# Antibody Fv mutations against a DUF7683 domain

The target was the DUF7683 domain-containing protein from Emticicia.

Target (residues unprefixed): MEEVQRIIAYYNKESEDLVGEYPINLSLDILNTIFVPSPEDDIHLYFVYEIKENQATVLKKYTNIEFDFSNYSYFLECYNVSS

Starting Fv (H: heavy, L: light, each numbered sequentially): VH: QVQLQESGAELVRPGASVKLSCKASGYTSTSRGGNWVKQRPGQGLEWIGNIILVTGITNYNQKFKDKATLTVDKSSNTAYIQLSSPTSEDSAVYYCTRLGLRGLYWGQGTTLTVSA VL: DIQLTQSPALMSASPGEKVTMTCSASSSVYRLYWYQQKPRSSPKPWIYLARTRASGVPARFSGSGSGTSYSLTISSMEAEDAATYYCQQDDLYAATFGGGTKLELK

This is the structural model for those sequences.
Amino acid sequence: MEEVQRIIAYYNKESEDLVGEYPINLSLDILNTIFVPSPEDDIHLYFVYEIKENQATVLKKYTNIEFDFSNYSYFLECYNVSS
Amino acid sequence: QVQLQESGAELVRPGASVKLSCKASGYTSTSRGGNWVKQRPGQGLEWIGNIILVTGITNYNQKFKDKATLTVDKSSNTAYIQLSSPTSEDSAVYYCTRLGLRGLYWGQGTTLTVSA
Amino acid sequence: DIQLTQSPALMSASPGEKVTMTCSASSSVYRLYWYQQKPRSSPKPWIYLARTRASGVPARFSGSGSGTSYSLTISSMEAEDAATYYCQQDDLYAATFGGGTKLELK
């Protein structure tokens, strides 16, 4: 079993530069209620998933993130935590 | 889109310290990801290290830890790499990069030549 | 430290041939990118997030894979595709590059 760090990264909508990130500690069970695996076999949500207003509505229940979709694009991302 | 403008080509004598710069335009501060990459003629890409522009925190490839020093001037959105005690092994193109949604954005590269 | 190994280091293909090159990681990676580099030019974004073509990249290019095994495929070689291709991953601390695959026109 590999340990991963999941984050919500946000990027400037126009330049697409990485602006910042929020480490998150939500269970996979919760994340699977918010995101649909794509491809379908990505059941551990290892790929990158865009967060739009419908995902944000649910994510606000578990995080203190203030989403600003007029300026930023938000993504669920997964990173290897080696060491 | 982010535009990265690197300083011009440098010709230096062995042992003379050199500092290369990379200015970003159309760019806001990021929490991560000012990377520097070395490429010798006809060879592959080597990651030197990164610097977090907001904090100045650095991470180095161990190979370069005693060779390179990364700094940043946040007010001018400019990153720097300083190479100590250059030798002919340091002759290469040096790229600055910034992390974006679709991977690394690359500067045009700065050619450093260390004379014999 | 994650290490990326690209294979083959050098290959050639005739126009119209299918080309496949690989990128293997020493442990699972989740953000994998491909860059195309031609002589005297900086690397260009080519495939991002393993599978998505960057803007302007011809449809004959595709990327696939997950975990420790990734590939880049050209369905039908064209002369302009001769270049060196690098894979790259990023984690929270570092960017890691593969050694590159040099693709030559036969």
């Amino acid at each position: 079993m590999e340990e991963v760090q999941r984050i919500i990264a946000y990027y400037n909508k126009e330049s697409e530069d990485l602006v910042g990130e929020y480490p998150i500690n939500l269970s996979l069970d919760i994340l699977n209620t918010i995101f649909v695996p794509s491809p379908e076999d990505d059941i551990h949500l290892y790929f990158v998933y865009e967060i739009k207003e419908n995902q944000a509505t649910v994510l606000k229940k578990y995080t203190n993130i203030e989403f600003d979709f007029s300026n930023y694009s938000y993504f669920l991302e997964c990173y290897n935590v080696s060491s | 889109q982010v535009q990265l403008q690197e300083s011009g080509a440098e010709l230096v004598r062995p042992g003379a310290s050199v500092k290369l710069s990379c200015k970003a335009s159309g760019y806001t501060s990021t929490s991560r990801g000012g990377n520097w990459v070395k490429q010798r003629p006809g060879q592959g890409l080597e990651w030197i290290g990164n610097i977090i522009l907001v904090t100045g925190i650095t991470n180095y490839n161990q190979k370069f830890k005693d060779k390179a020093t990364l700094t940043v001037d946040k007010s001018s959105n400019t990153a720097y790499i300083q190479l100590s005690s250059p030798t002919s092994e340091d002759s290469a193109v040096y790229y600055c990069t910034r992390l974006g949604l679709r991977g690394l954005y690359w500067g045009q590269g700065t050619t450093l030549t260390v004379s014999a | 430290d994650i290490q990326l190994t690209q294979s083959p280091a050098l290959m050639s293909a005739s126009p119209g041939e299918k080309v496949t090159m690989t990128c293997s990681a020493s442990s699972s990676v989740y953000r994998l990118y491909w860059y195309q580099q031609k002589p005297r030019s900086s690397p260009k974004p080519w495939i991002y997030l393993a599978r998505t073509r960057a803007s302007g990249v011809p449809a004959r290019f595709s990327g696939s894979g997950s975990g420790t095994s990734y590939s880049l495929t050209i369905s039908s070689m064209e002369a302009e595709d001769a270049a060196t291709y690098y894979c790259q991953q990023d984690d929270l601390y570092a960017a890691t590059f593969g050694g590159g695959t040099k693709l030559e026109l036969k």

All structures, and all verdicts on whether binding rose, fell or held, came from computation rather than measurement.

## H:T28->A + H:S31->R + H:L99->D

H:T28 and H:S31 only grazed the target around V19, while H:L99 packed on L18 and formed a backbone hydrogen bond with it. The mutant was predicted to bind more weakly than the starting design, which remained the reference. H:A28 and H:R31 found no steady partners, and H:D99 lost the hydrogen bond, as did two light-chain contacts with E2. Aspartate probably suited the hydrophobic L18 poorly, though it was not tested alone.

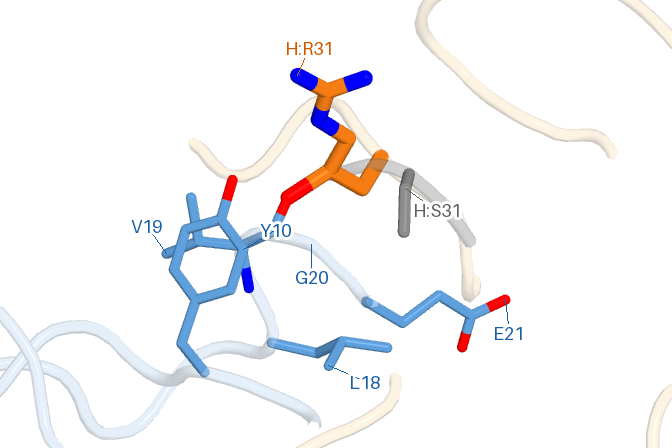
H:S31->R near target L18 to E21, with the old side chain gray, the new one orange and target residues blue. Only one of the repeated predictions is pictured each time, with dashes for its possible hydrogen bonds; the text counts only contacts that most of the models share.

## H:G100->E

H:G100 lay loosely against Y11 and E16 to L18. Predicted affinity stayed about the same. The pose shifted, leaving the glutamate brushing Y79. New packing by H:Y27 on L18 to G20 may have offset the lost H:L99 backbone bond.

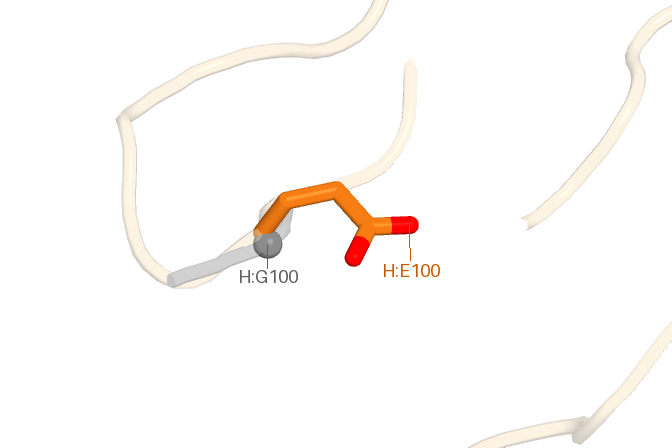
H:G100->E, with the old binder overlaid on the new pose and no target residue close enough to draw.

## L:D91->S

This CDR-L3 aspartate barely reached Y79 and N80. The mutant was expected to bind about as well as the reference. Serine packed on N80, apparently adding little.

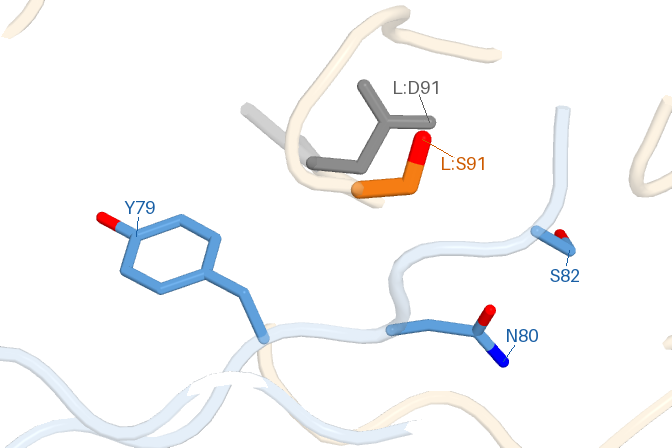
L:D91->S beside Y79, N80 and S82.

## H:R32->F + L:L92->G

H:R32 packed on L18, formed a salt bridge with E21 and hydrogen-bonded to Y79, while L:L92 packed on Q5 and Y79. By the model, this mutant was far less likely to bind. No reliable pose emerged. Stripping two supports from Y79 at once was a plausible cause.

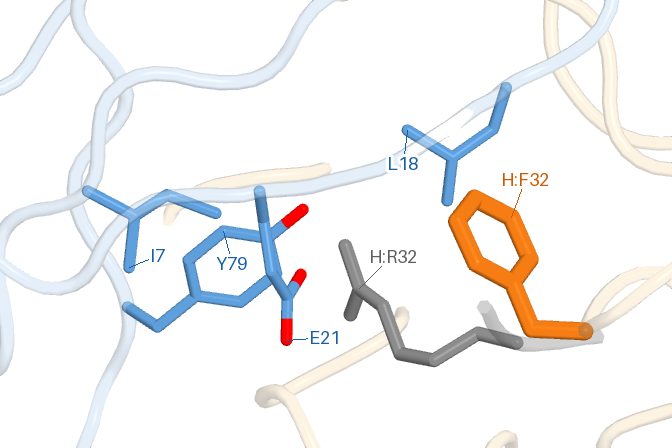
H:R32->F overlaid on the reference pose, near I7, L18, E21 and Y79.

## L:R51->S

L:R51, in CDR-L2, rested on F47. Affinity was predicted to hold. Serine made no lasting contact, and L:R31 traded its E77 salt bridge for contacts with V48 and the C78 backbone. The arginine seemed dispensable.

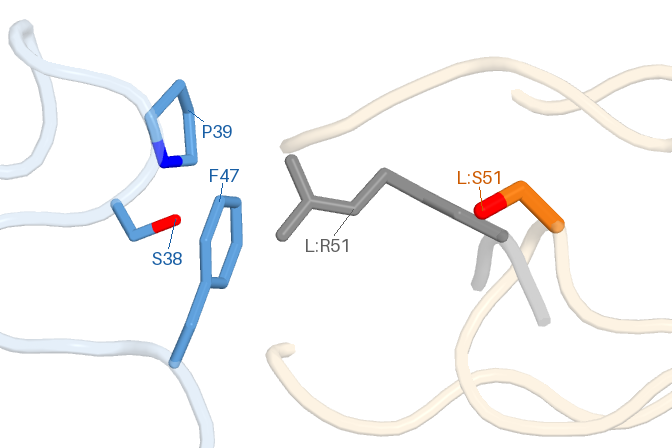
L:R51->S near S38, P39 and F47.

## L:L92->V

The leucine spanned Q5 and Y79. Shortening it was expected to reduce affinity. Valine reached only Y79, and H:L99 also lost its packing and backbone bond with L18. That distant loss may have mattered more than the smaller side chain itself.

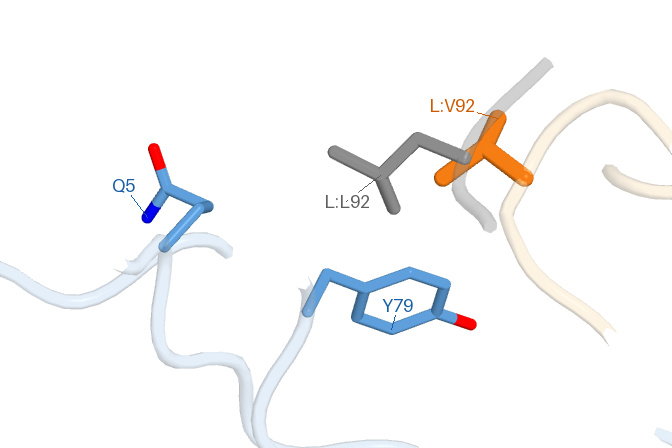
L:L92->V beside Q5 and Y79.

## L:Y30->F

This CDR-L1 tyrosine hydrogen-bonded to E2 and packed on V4, Y46, C78, Y79 and N80. The mutant was predicted to bind more tightly and became the reference. Phenylalanine kept all that packing and now lay against E2, while L:R31 switched from E77 to V48 and the C78 backbone. The largely hydrophobic patch probably wanted the ring, with the hydroxyl not repaying the cost of shedding water.

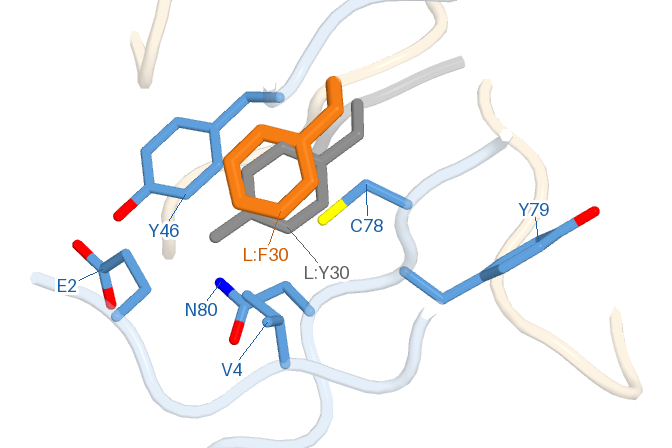
L:Y30->F among E2, V4, Y46, C78, Y79 and N80.

## H:Y105->D + L:D91->A

H:Y105 skimmed S15 to D17, and L:D91 skimmed Y79. Predicted binding was essentially unchanged. H:D105 sat near the like-charged D17, alanine stayed marginal, and H:S31 gained packing on L18. Both mutated positions looked peripheral.

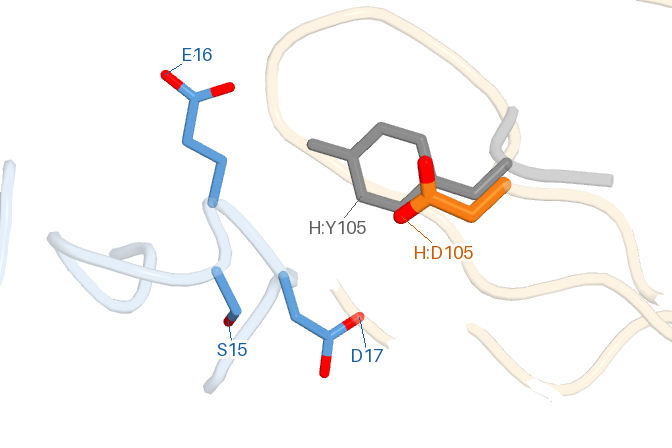
H:Y105->D near S15, E16 and D17.

## H:L101->I + L:L92->I

H:L101 packed on Y11, E16 and F75 and made a backbone bond with E16. L:L92 now touched just Y79. The pair was expected to preserve affinity. Both isoleucines reproduced the leucine contacts, suggesting that branching mattered little here.

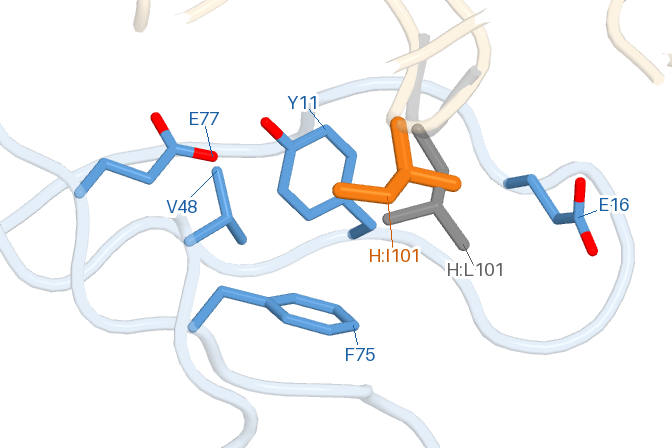
H:L101->I among Y11, E16, V48, F75 and E77.

## H:G100->T + L:R31->K

H:G100 made only glancing contacts, whereas L:R31 packed on V48 and Y79 and hydrogen-bonded to Y79 and the C78 backbone. The mutant was expected to be a stronger binder, and both mutations were carried forward. Threonine packed on E16. Lysine gave up the C78 bond but kept V48 and Y79 and restored the E77 salt bridge. Either the added packing or the recovered charge pair could have been responsible.

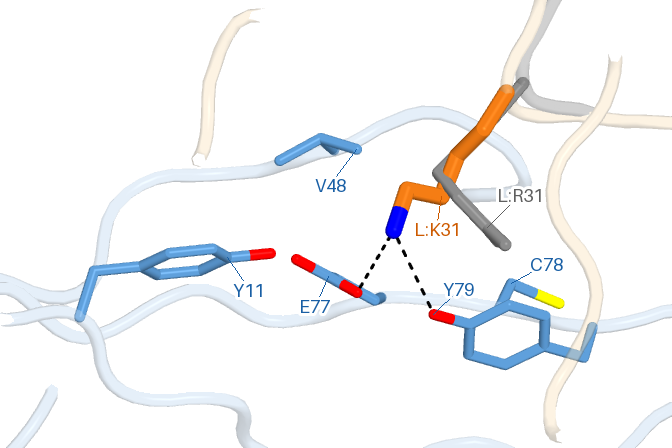
L:R31->K among Y11, V48, E77, C78 and Y79.

## H:S31->E + H:G33->L + H:L101->R

H:S31 by now packed on V19 and hydrogen-bonded to the backbone from L18 to G20, while H:G33 had no steady contact. H:L101 lay on Y11 and F75, bonded to the E16 backbone. Together the mutations were predicted to enhance affinity, making this the new reference.

H:R101 retained the leucine's contacts and added a salt bridge with E16. Arginine plausibly suited the site because its long stem could cover the aromatic rings while its tip met the acid. H:E31 kept only the V19 packing, H:L33 grazed L18, and L:Y93 gained a hydrogen bond to E21. No single mutation could be credited.

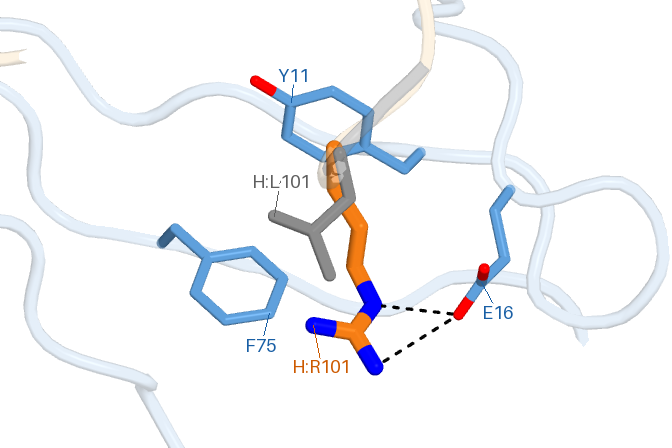
H:L101->R beside Y11, E16 and F75.

## L:L92->P + L:Y93->R

L:L92 packed on Y79, and L:Y93 packed on and hydrogen-bonded to E21. By the model, the mutant was about as likely to bind. Proline still touched Y79, but arginine did not engage E21 despite its opposite charge, and L:K31 lost its Y79 hydrogen bond. The contacts did not explain why these losses were tolerated.

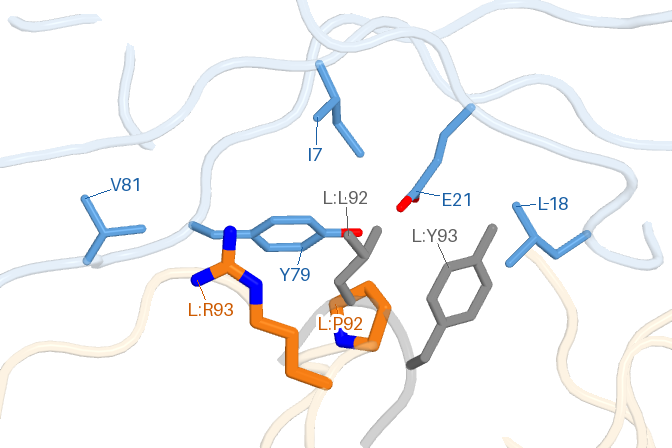
L:L92->P + L:Y93->R near I7, L18, E21, Y79 and V81.

## H:E31->L + H:R102->V + L:Y93->R

H:E31 rested on V19, H:R102 formed a salt bridge with E16, and L:Y93 held E21. A weaker binder was predicted. H:L31 packed on D17, H:V102 scarcely reached E16, and L:R93 again found no partner. Since L:Y93->R had been tolerated in the previous mutant, suspicion fell on the heavy chain, particularly the lost salt bridge.

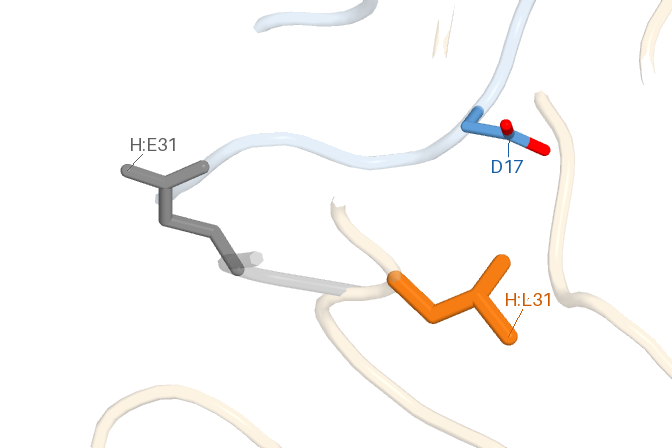
H:E31->L near D17, with the old binder overlaid on the new pose.

## H:T100->R + H:R101->V

H:T100 packed on E16 and D17, while H:R101 covered Y11 and F75 and gripped E16 through both backbone and side chain. The mutant was expected to bind more weakly. H:R100 gained a D17 salt bridge and a bond to the S15 backbone, though H:R98 lost its own bond there. Valine kept the aromatic packing but let go of E16. Moving the charge one position apparently could not replace that grip.

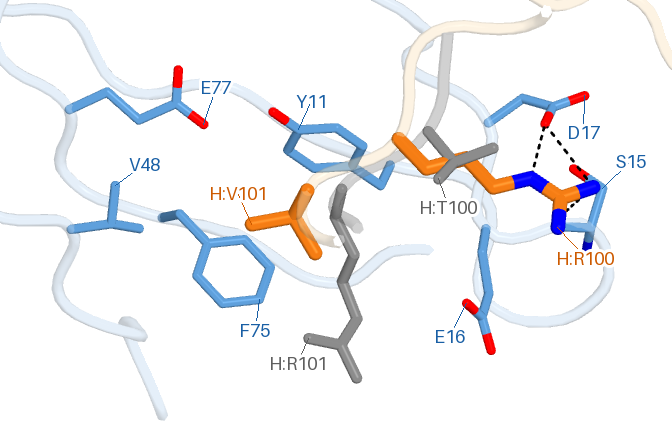
H:T100->R + H:R101->V near Y11, S15 to D17, V48, F75 and E77.

## H:R32->S

H:R32 no longer paired with E21 in this reference and merely packed on D17. Predicted affinity hardly moved. Serine brushed D17 and L18, suggesting that the arginine contributed little in this pose.

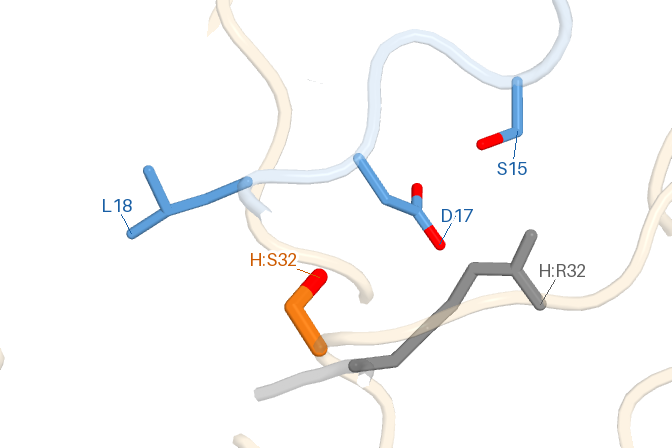
H:R32->S near S15, D17 and L18.

## H:I52->F

This CDR-H2 isoleucine had no steady target contact. The mutant was expected to bind comparably. Phenylalanine reached L18, but L:Y93 lost E21, perhaps cancelling the gain.

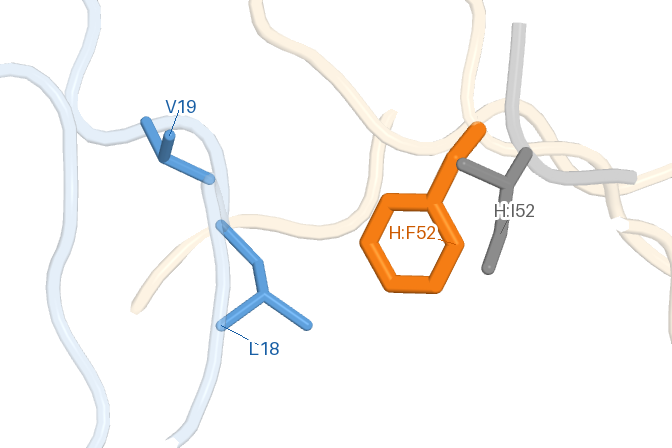
H:I52->F near L18 and V19.

## H:L33->F + L:D91->N

H:L33 grazed L18, and L:D91 grazed Y79. No real change in affinity was predicted. Phenylalanine made no stable contact and asparagine only brushed Y79 and N80, consistent with minor roles for both positions.

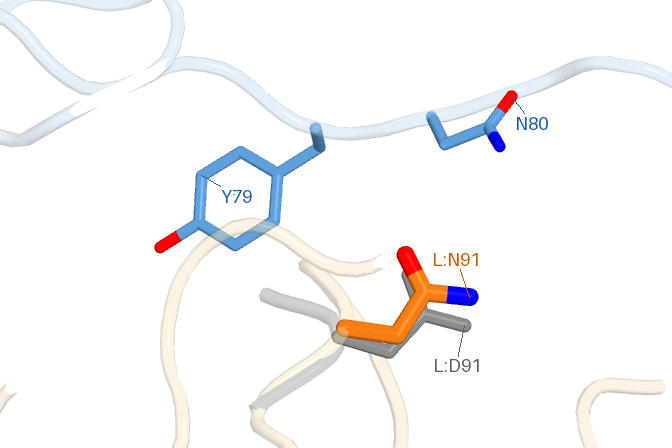
L:D91->N beside Y79 and N80.

## The final design and what the target favored

The best design carried H:S31->E + H:G33->L + H:G100->T + H:L101->R + L:Y30->F + L:R31->K. It was predicted to bind far more tightly than the start, with a confidently modelled interface.

Final Fv: VH: QVQLQESGAELVRPGASVKLSCKASGYTSTERLGNWVKQRPGQGLEWIGNIILVTGITNYNQKFKDKATLTVDKSSNTAYIQLSSPTSEDSAVYYCTRLTRRGLYWGQGTTLTVSA VL: DIQLTQSPALMSASPGEKVTMTCSASSSVFKLYWYQQKPRSSPKPWIYLARTRASGVPARFSGSGSGTSYSLTISSMEAEDAATYYCQQDDLYAATFGGGTKLELK

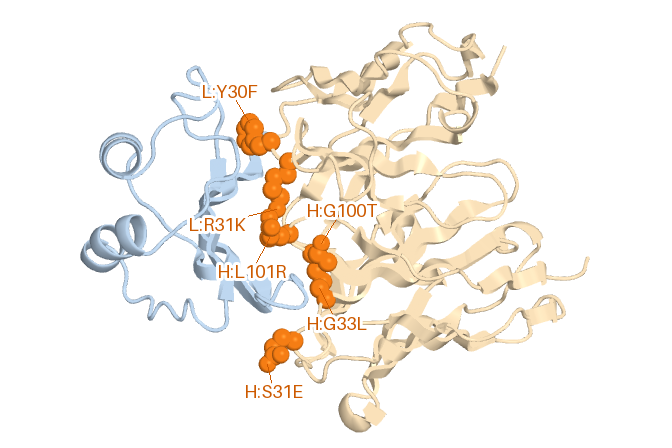
The final complex, with the target pale blue, the binder pale orange and side chains that differ from the start as orange spheres.

The predictions favored a positively charged CDR-H3 against the acidic loop, with H:R98 on D17 and both H:R101 and H:R102 on E16. Position H:101 also needed to cover Y11 and F75, and backbone bonds from H:L99 to L18 and H:R101 to E16 held the loops together. In CDR-L1, they favored phenylalanine at L:30 on the patch around V4, Y46 and Y79, with lysine at L:31 reaching E77.

Positions L:51 and L:91 were forgiving, as was H:32 in the final pose. The models argued against valine or glycine at L:92, aspartate at H:99, and valine in place of H:R101 or H:R102, although only L:L92->V was tested alone.